# Antibody Fv substitutions against a Bacillus DUF4467 domain-containing protein

The target is a DUF4467 domain-containing protein from Bacillus: MRRVLGCMVISAVALMSGCSNTYDKEIDKIISLESVKIKDAKKDIDKVERDKTCIKVYEDGRLIELNYKIRKGDSVSAYYKNIKGNYKWVVDSVAKATVNLEGKPVYQENNCE

The starting Fv, numbered sequentially along each chain: VH: EVQLVESGGGVVQPGRSLRLSCAASGFTFSDSPMHWVRQAPGKGLEWVAVILGKNSFTYYADSVKGRFTISRDNSKSTLYLQMNNLRAEDTAVYYCARETYVVTGPNGDFARFIAYWGQGTLVTVSS VL: QSVLTQPPSVSAAPGQKVTISCSGSSSNIENNDVSWYQQLPGTAPKLLIYDNDERPSGIPDRFSGSKSGTSATLGITGLQTGDEADYYCGTLDSIGRPGVFGGGTKLTVL

This is the structural model for those sequences.
């Protein structure tokens, strides 16, 4: 099935605040995986909320980066790489070795500043 | 070369505590997930704990939760296992192990595995 | 009890071939890469196979690995007395939690 990259344009404000995209299924899966991970680690939160997570997608979904906050504003960065059709957590050194993270992501959502 | 040297094993009575150390060299310690794996005499390998590099998330086998604490000091390239309320079934050789990765294909696929093991330190819990 | 099942022992004569099986589930072997470790008597484990079938540098090609569905297999040909050891399969967890090992297989070279 051919993926359609795009964002339905409703207004300039909607474009700046993010849109539905071809990565929704992948992002939801990864949010679920990270939620299991953080719950099992017994951090101060028991799930990762997509609308509170800076999400960057690289290389047509081959790598997805999450940045979110836990207790007292501590930040977590997590990387998931699509390996043979399955998303797997990777350390940042692996992500940097296999993807140019200093380049522009093909998609991002929420405030990443 | 990668080196992992465990220390701190010994004979202790049930209910006592012991702290294991693993001195690491030859790699960027702070990036690597680090593992403790134990082996009771005549038995197989059992994963005990892991500490991830970034954010230092920790996970434990059910058999040690609440009693053991894995930690790391990245400035000293040292991994620790604090073992409290020791039981006879904790008797084992404890291995420090480093997780690593390789890139396995032109598309950036990769594999993760434990590649490097220390020689182990023996913990004996007996009355 | 091990999540990954291996036969407790296997044996064969020098020069022969053996295989060691590792049976698991979709949550481990099917969806994650399998590694194999050799533990010679009195020593720490050593990596033999990673990524189901890849040999690290220095491991001779008479050691081989394969995976099909929820099962993995270690093959050893041209058996030598020095191959007498315990062999473990293992997988890491896909989200960074502790992995699992098989129960181990003792290889005897008769």

All structures and binding effects here are computed predictions, not measurements.

## Trial 1: VL E30->G

VL E30->G scores level with the starting Fv, which remains the working design. Neither residue at this CDR-L1 position holds a target contact. Elsewhere, VH P33 meets target W89 and VL D33 pairs with target K84, without net benefit.

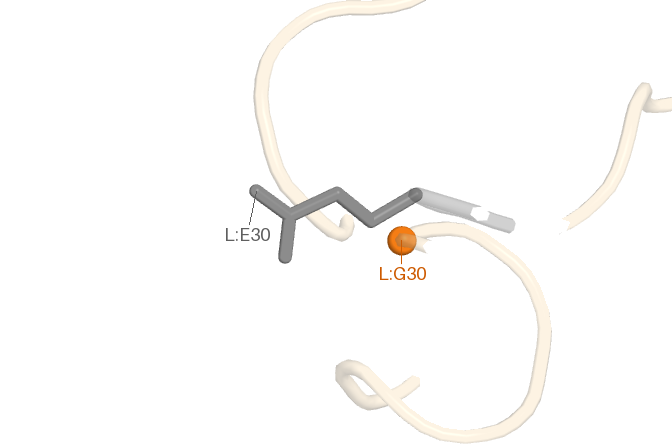
VL E30->G, with the old side chain gray and the new orange; target residues, otherwise blue, are too distant to appear. Each close-up shows one of several predicted models, with close polar atoms joined by dashes; the text follows the consensus of the predictions, so the two can differ.

## Trial 2: VH N55->D, VH F110->K, VL R97->L

This combination scores far below the working design. The variant cannot be placed reliably, so its contacts are unknown. Previously, VH N55 touched target V76, VL R97 paired with target D40, and VH F110 covered target K81, I83, V90 and V94. Lysine plausibly suits that largely nonpolar patch poorly, but no substitution is isolated.

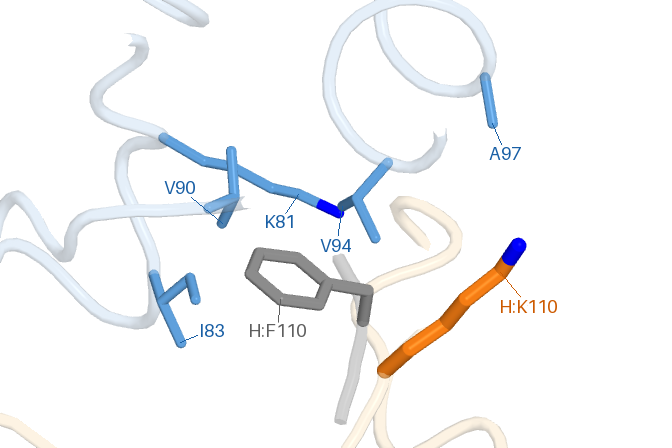
VH F110->K with target K81, I83, V90 and V94.

## Trial 3: VH T58->S, VH F113->M, VL N31->D

These substitutions leave predicted stability about unchanged and are not kept. VH position 58 only grazes the target, and VH 113 has no lasting contact either way. VL D31 gives up a backbone hydrogen bond to target K88, which appears dispensable.

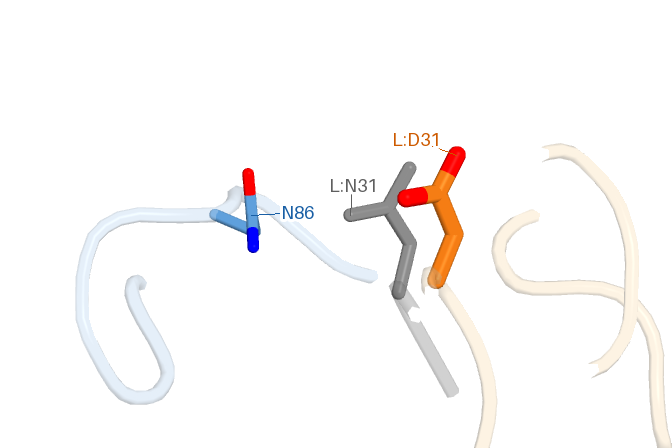
VL N31->D near target N86.

## Trial 4: VH Y101->Q, V103->G, T104->V

Together, these CDR-H3 substitutions are predicted to stabilize the complex, and they enter the working design. Where VH Y101 rested on target V94, Q101 lies against target V90 and V91 and hydrogen-bonds to the V91 backbone. VH G103 trades packing on target T98 for a backbone bond to K81, while VH V104 reaches target A97. VH D31 also gains bonds to target S93 and the D92 backbone. The smaller residues may let the loop settle closer, though the credit belongs to the set.

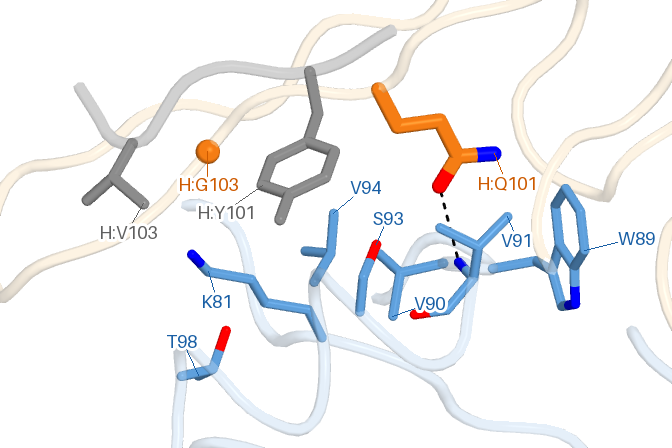
VH Y101->Q and V103->G with target K81, V90, V91, V94 and T98.

## Trial 5: VH K54->Y, F57->E, Y59->F

This CDR-H2 variant is predicted to destabilize the complex severely, and no dependable binding arrangement emerges. It removes the VH K54 charge that pairs with target D92, the VH Y59 hydroxyl bonded to the target K37 backbone, and the VH F57 ring lying among target K37, I38, A41, K43 and V76. Burying glutamate in place of that ring is a plausible cost.

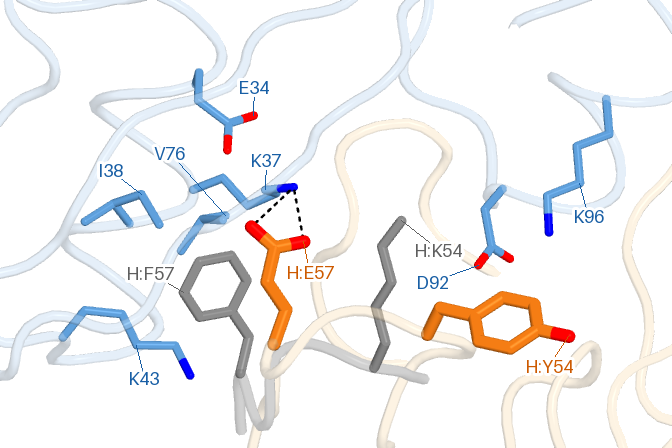
VH F57->E and K54->Y with target K37, I38, K43, V76 and D92.

## Trial 6: VH F57->I, VH T58->V, VL G96->D

The result scores far below the working design. VH I57 retains only target A41 from the ring's broad footprint. VH V58 adds packing and a backbone bond to the same alanine, while VL D96 loses a glancing contact with target W89. Hydrophobicity alone may be insufficient at VH 57, although the other substitutions could contribute.

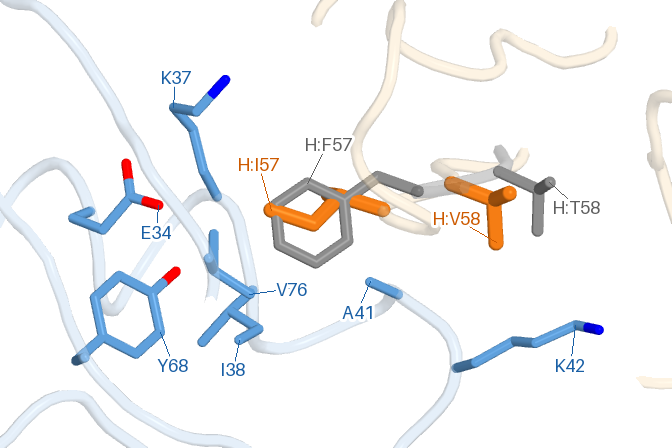
VH F57->I and T58->V with target K37, I38, A41 and V76.

## Trial 7: VH F110->Y

VH F110->Y scores on a par with the working design, so phenylalanine stays. Tyrosine preserves packing against target I83, K88 and V90 and adds a hydrogen bond to the W89 backbone. That bond may merely repay the cost of taking the hydroxyl out of water.

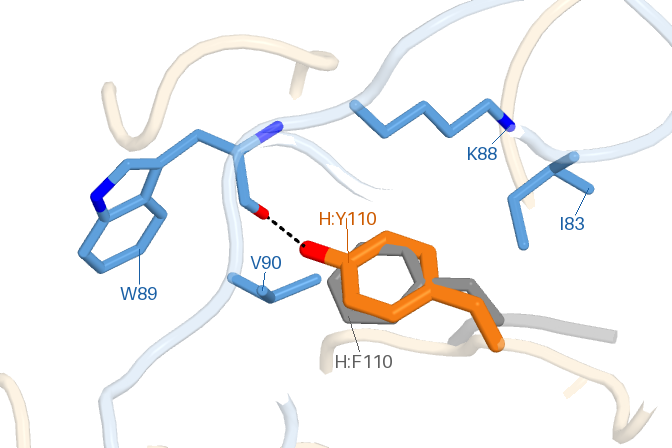
VH F110->Y with target I83, K88, W89 and V90.

## Trial 8: VH Y59->F, Q101->V, D109->Q

These substitutions are predicted to destabilize the complex and are dropped. VH F59 still touches target D40 and A41 but cannot bond to the K37 backbone. VH V101 shifts to target V94, losing the V91 bond, and VH Q109 reduces a salt bridge with target K84 to simple packing. The lost polar interactions probably matter collectively.

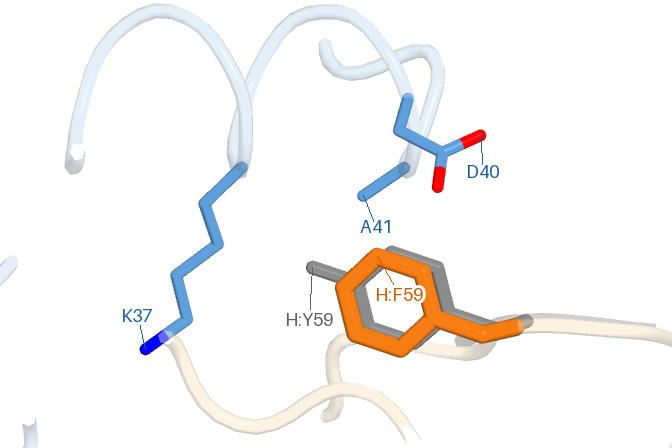
VH Y59->F with target K37, D40 and A41.

## Trial 9: VH G53->P

VH G53->P scores above the working design and is carried forward. Glycine made no persistent contact, whereas proline sits against target W89. Its ring offers the tryptophan a nonpolar surface and may stiffen CDR-H2, apparently outweighing the lost bond from VH D31 to the target D92 backbone.

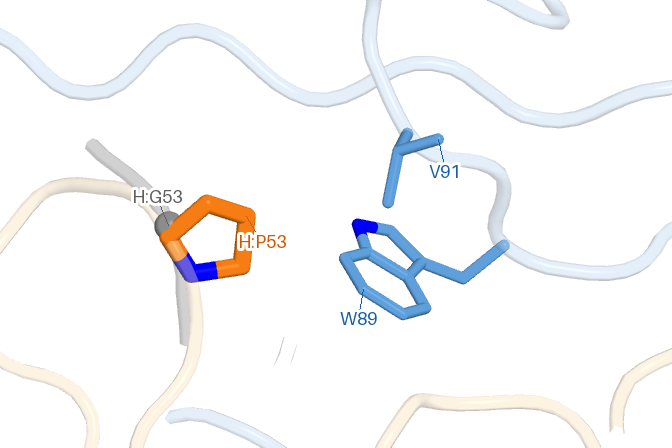
VH G53->P with target W89 and V91.

## Trial 10: VH Q101->Y, VH F110->Y, VL I95->N

A large destabilization is predicted for this set. VH Y101 exchanges the target V91 backbone bond for one to S93, and VH Y110 keeps most of its packing. VL I95 covered target L33, V36 and K37, but asparagine retains only L33. VH P33 and P53 also leave target W89. Since VH F110->Y was neutral alone, the other substitutions are likelier causes.

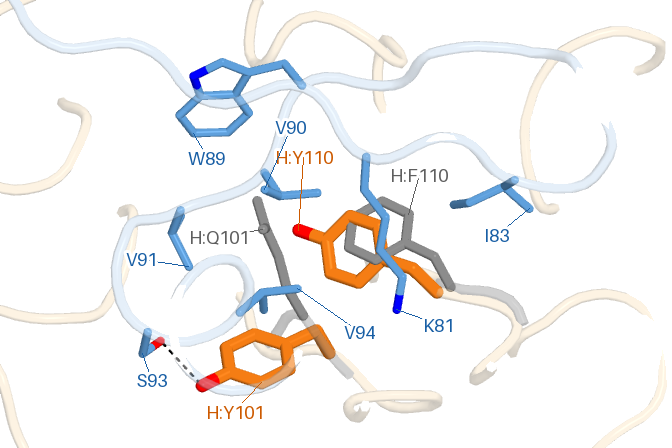
VH F110->Y and Q101->Y with target I83, V90, V91, S93 and V94.

## Trial 11: VH K54->T, VH V104->T, VL I95->N

This variant scores below the working design. VH T54 forfeits the salt bridge to target D92, and VL N95 only brushes the target helix at L33 and K37. VH T104 touches target A97, a contact valine had lost. Both VL I95->N variants fare worse, suggesting that this helix face prefers a nonpolar partner, though neither isolates it.

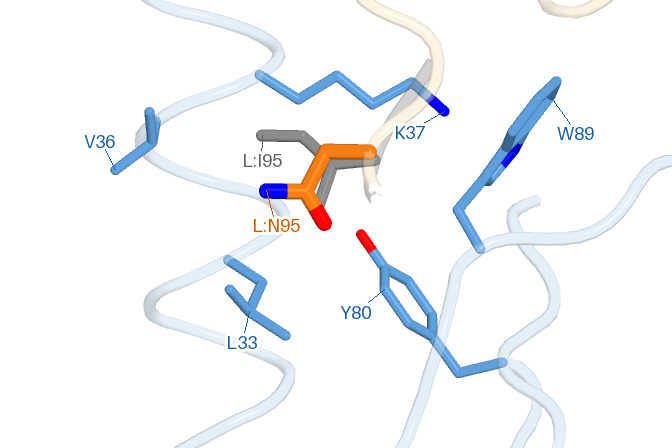
VL I95->N with target L33, V36, K37, Y80 and W89.

## Trial 12: VH N55->Y, VL E30->G, VL R97->F

The combination is predicted to stabilize the complex and becomes the working design. VH Y55 keeps asparagine's contacts with target K43 and V76 and bonds to the backbone of S77 instead of S75. VL position 30 stays out of contact, while VL F97 loses the salt bridge to target D40 and gains no steady replacement. The contacts do not explain the improvement.

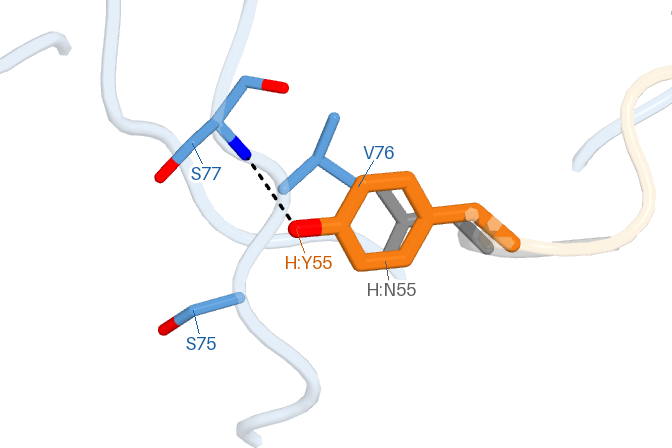
VH N55->Y with target S75, V76 and S77.

## Trial 13: VH F57->G, D109->N, F110->Q

With these substitutions the Fv scores far below the working design and has no credible docked position. The VH F57 ring against target I38 and V76 is gone, as are the VH F110 ring against target I83 and V90 and the charge paired with target K84. Stripping both aromatic contacts probably leaves too little to hold the Fv in place.

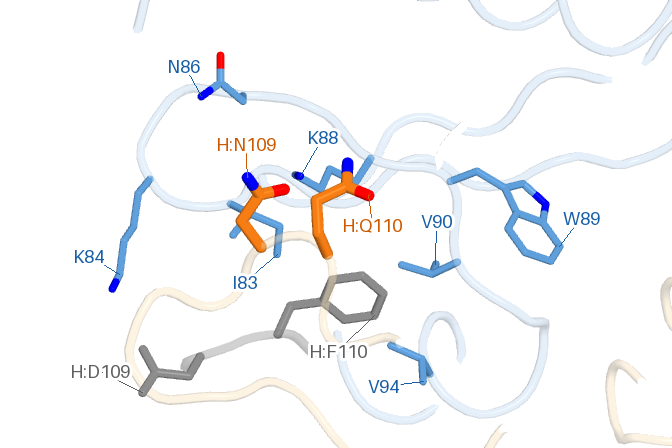
VH F110->Q and D109->N, overlaid on the earlier design's pose, with target I83, K84, V90 and V94.

## Trial 14: VH Y55->V, Y59->F, G103->L

This set is predicted to destabilize the complex. VH V55 and F59 lose hydrogen bonds to the backbones of target S77 and K37, respectively. VH L103 adds packing against target K81, V94 and A97, but VH D31 loses its bonds to target S93. The extra nonpolar contact seems a poor exchange for those bonds.

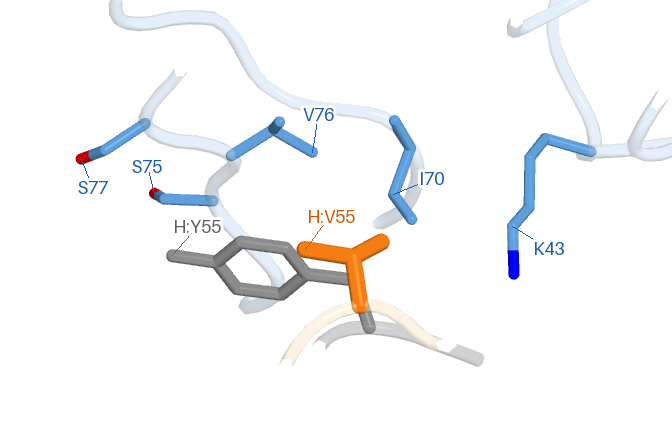
VH Y55->V with target K43, S75, V76 and S77.

## Trial 15: VH Y55->N

The reversion VH Y55->N scores about the same, and tyrosine stays. Asparagine keeps the target K43 and V76 contacts and bonds to the S75 backbone rather than S77. With VL E30->G also neutral earlier, VL R97->F becomes the likeliest source of the gain in trial 12, although it is untested alone.

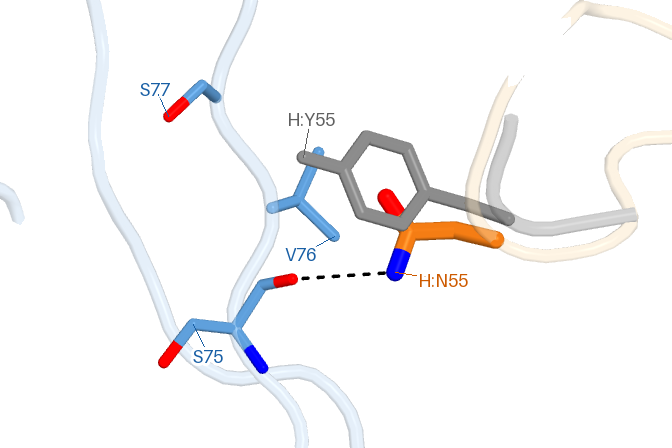
VH Y55->N with target S75, V76 and S77.

## Trial 16: VH Y55->E

On its own, VH Y55->E scores far below the working design. Glutamate still touches target V76, but the hydrogen bonds to K43 and S77 vanish. Unlike asparagine and tyrosine, its side chain cannot donate a hydrogen bond, and its charge may sit badly beside backbone carbonyls. That reading also fits the combinations carrying aspartate or valine here.

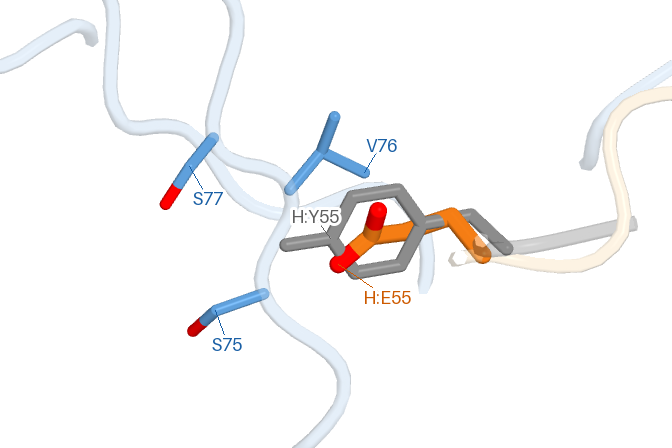
VH Y55->E with target S75, V76 and S77.

## VH G53->P, N55->Y, Y101->Q, V103->G, T104->V with VL E30->G, R97->F

The best design overall is that of trial 12, which includes the substitutions from trials 4 and 9. It scores far above the starting Fv, and its interface is modelled with confidence.

Its sequence: VH: EVQLVESGGGVVQPGRSLRLSCAASGFTFSDSPMHWVRQAPGKGLEWVAVILPKYSFTYYADSVKGRFTISRDNSKSTLYLQMNNLRAEDTAVYYCARETQVGVGPNGDFARFIAYWGQGTLVTVSS VL: QSVLTQPPSVSAAPGQKVTISCSGSSSNIGNNDVSWYQQLPGTAPKLLIYDNDERPSGIPDRFSGSKSGTSATLGITGLQTGDEADYYCGTLDSIGFPGVFGGGTKLTVL

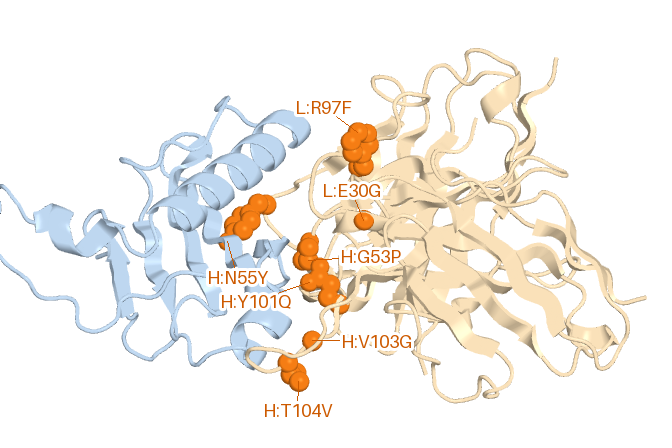
The final complex, with the target pale blue, the binder pale orange and side chains that differ from the start as orange spheres.

The predictions favor aromatic rings at VH 57, against target I38, A41 and V76, and at VH 110, where phenylalanine or tyrosine covers target I83 and V90. They also favor proline at VH 53 against target W89, and a nonpolar VL 95 near target V36.

Around that packing, they favor side chains that hydrogen-bond to the target backbone: tyrosine or asparagine at VH 55, tyrosine at VH 59 and glutamine at VH 101, the last accompanied by VH G103 and V104. The salt bridges from VH K54 to target D92 and VH D109 to target K84 look worth keeping, whereas that from VL 97 to target D40 appears expendable.

The predictions disfavor acidic residues at VH 55, loss of either aromatic ring, and asparagine at VL 95. Only the preferences at VH 53 and 55 and the tolerance of VH Y110 have single-substitution support; the rest are inferred from combinations.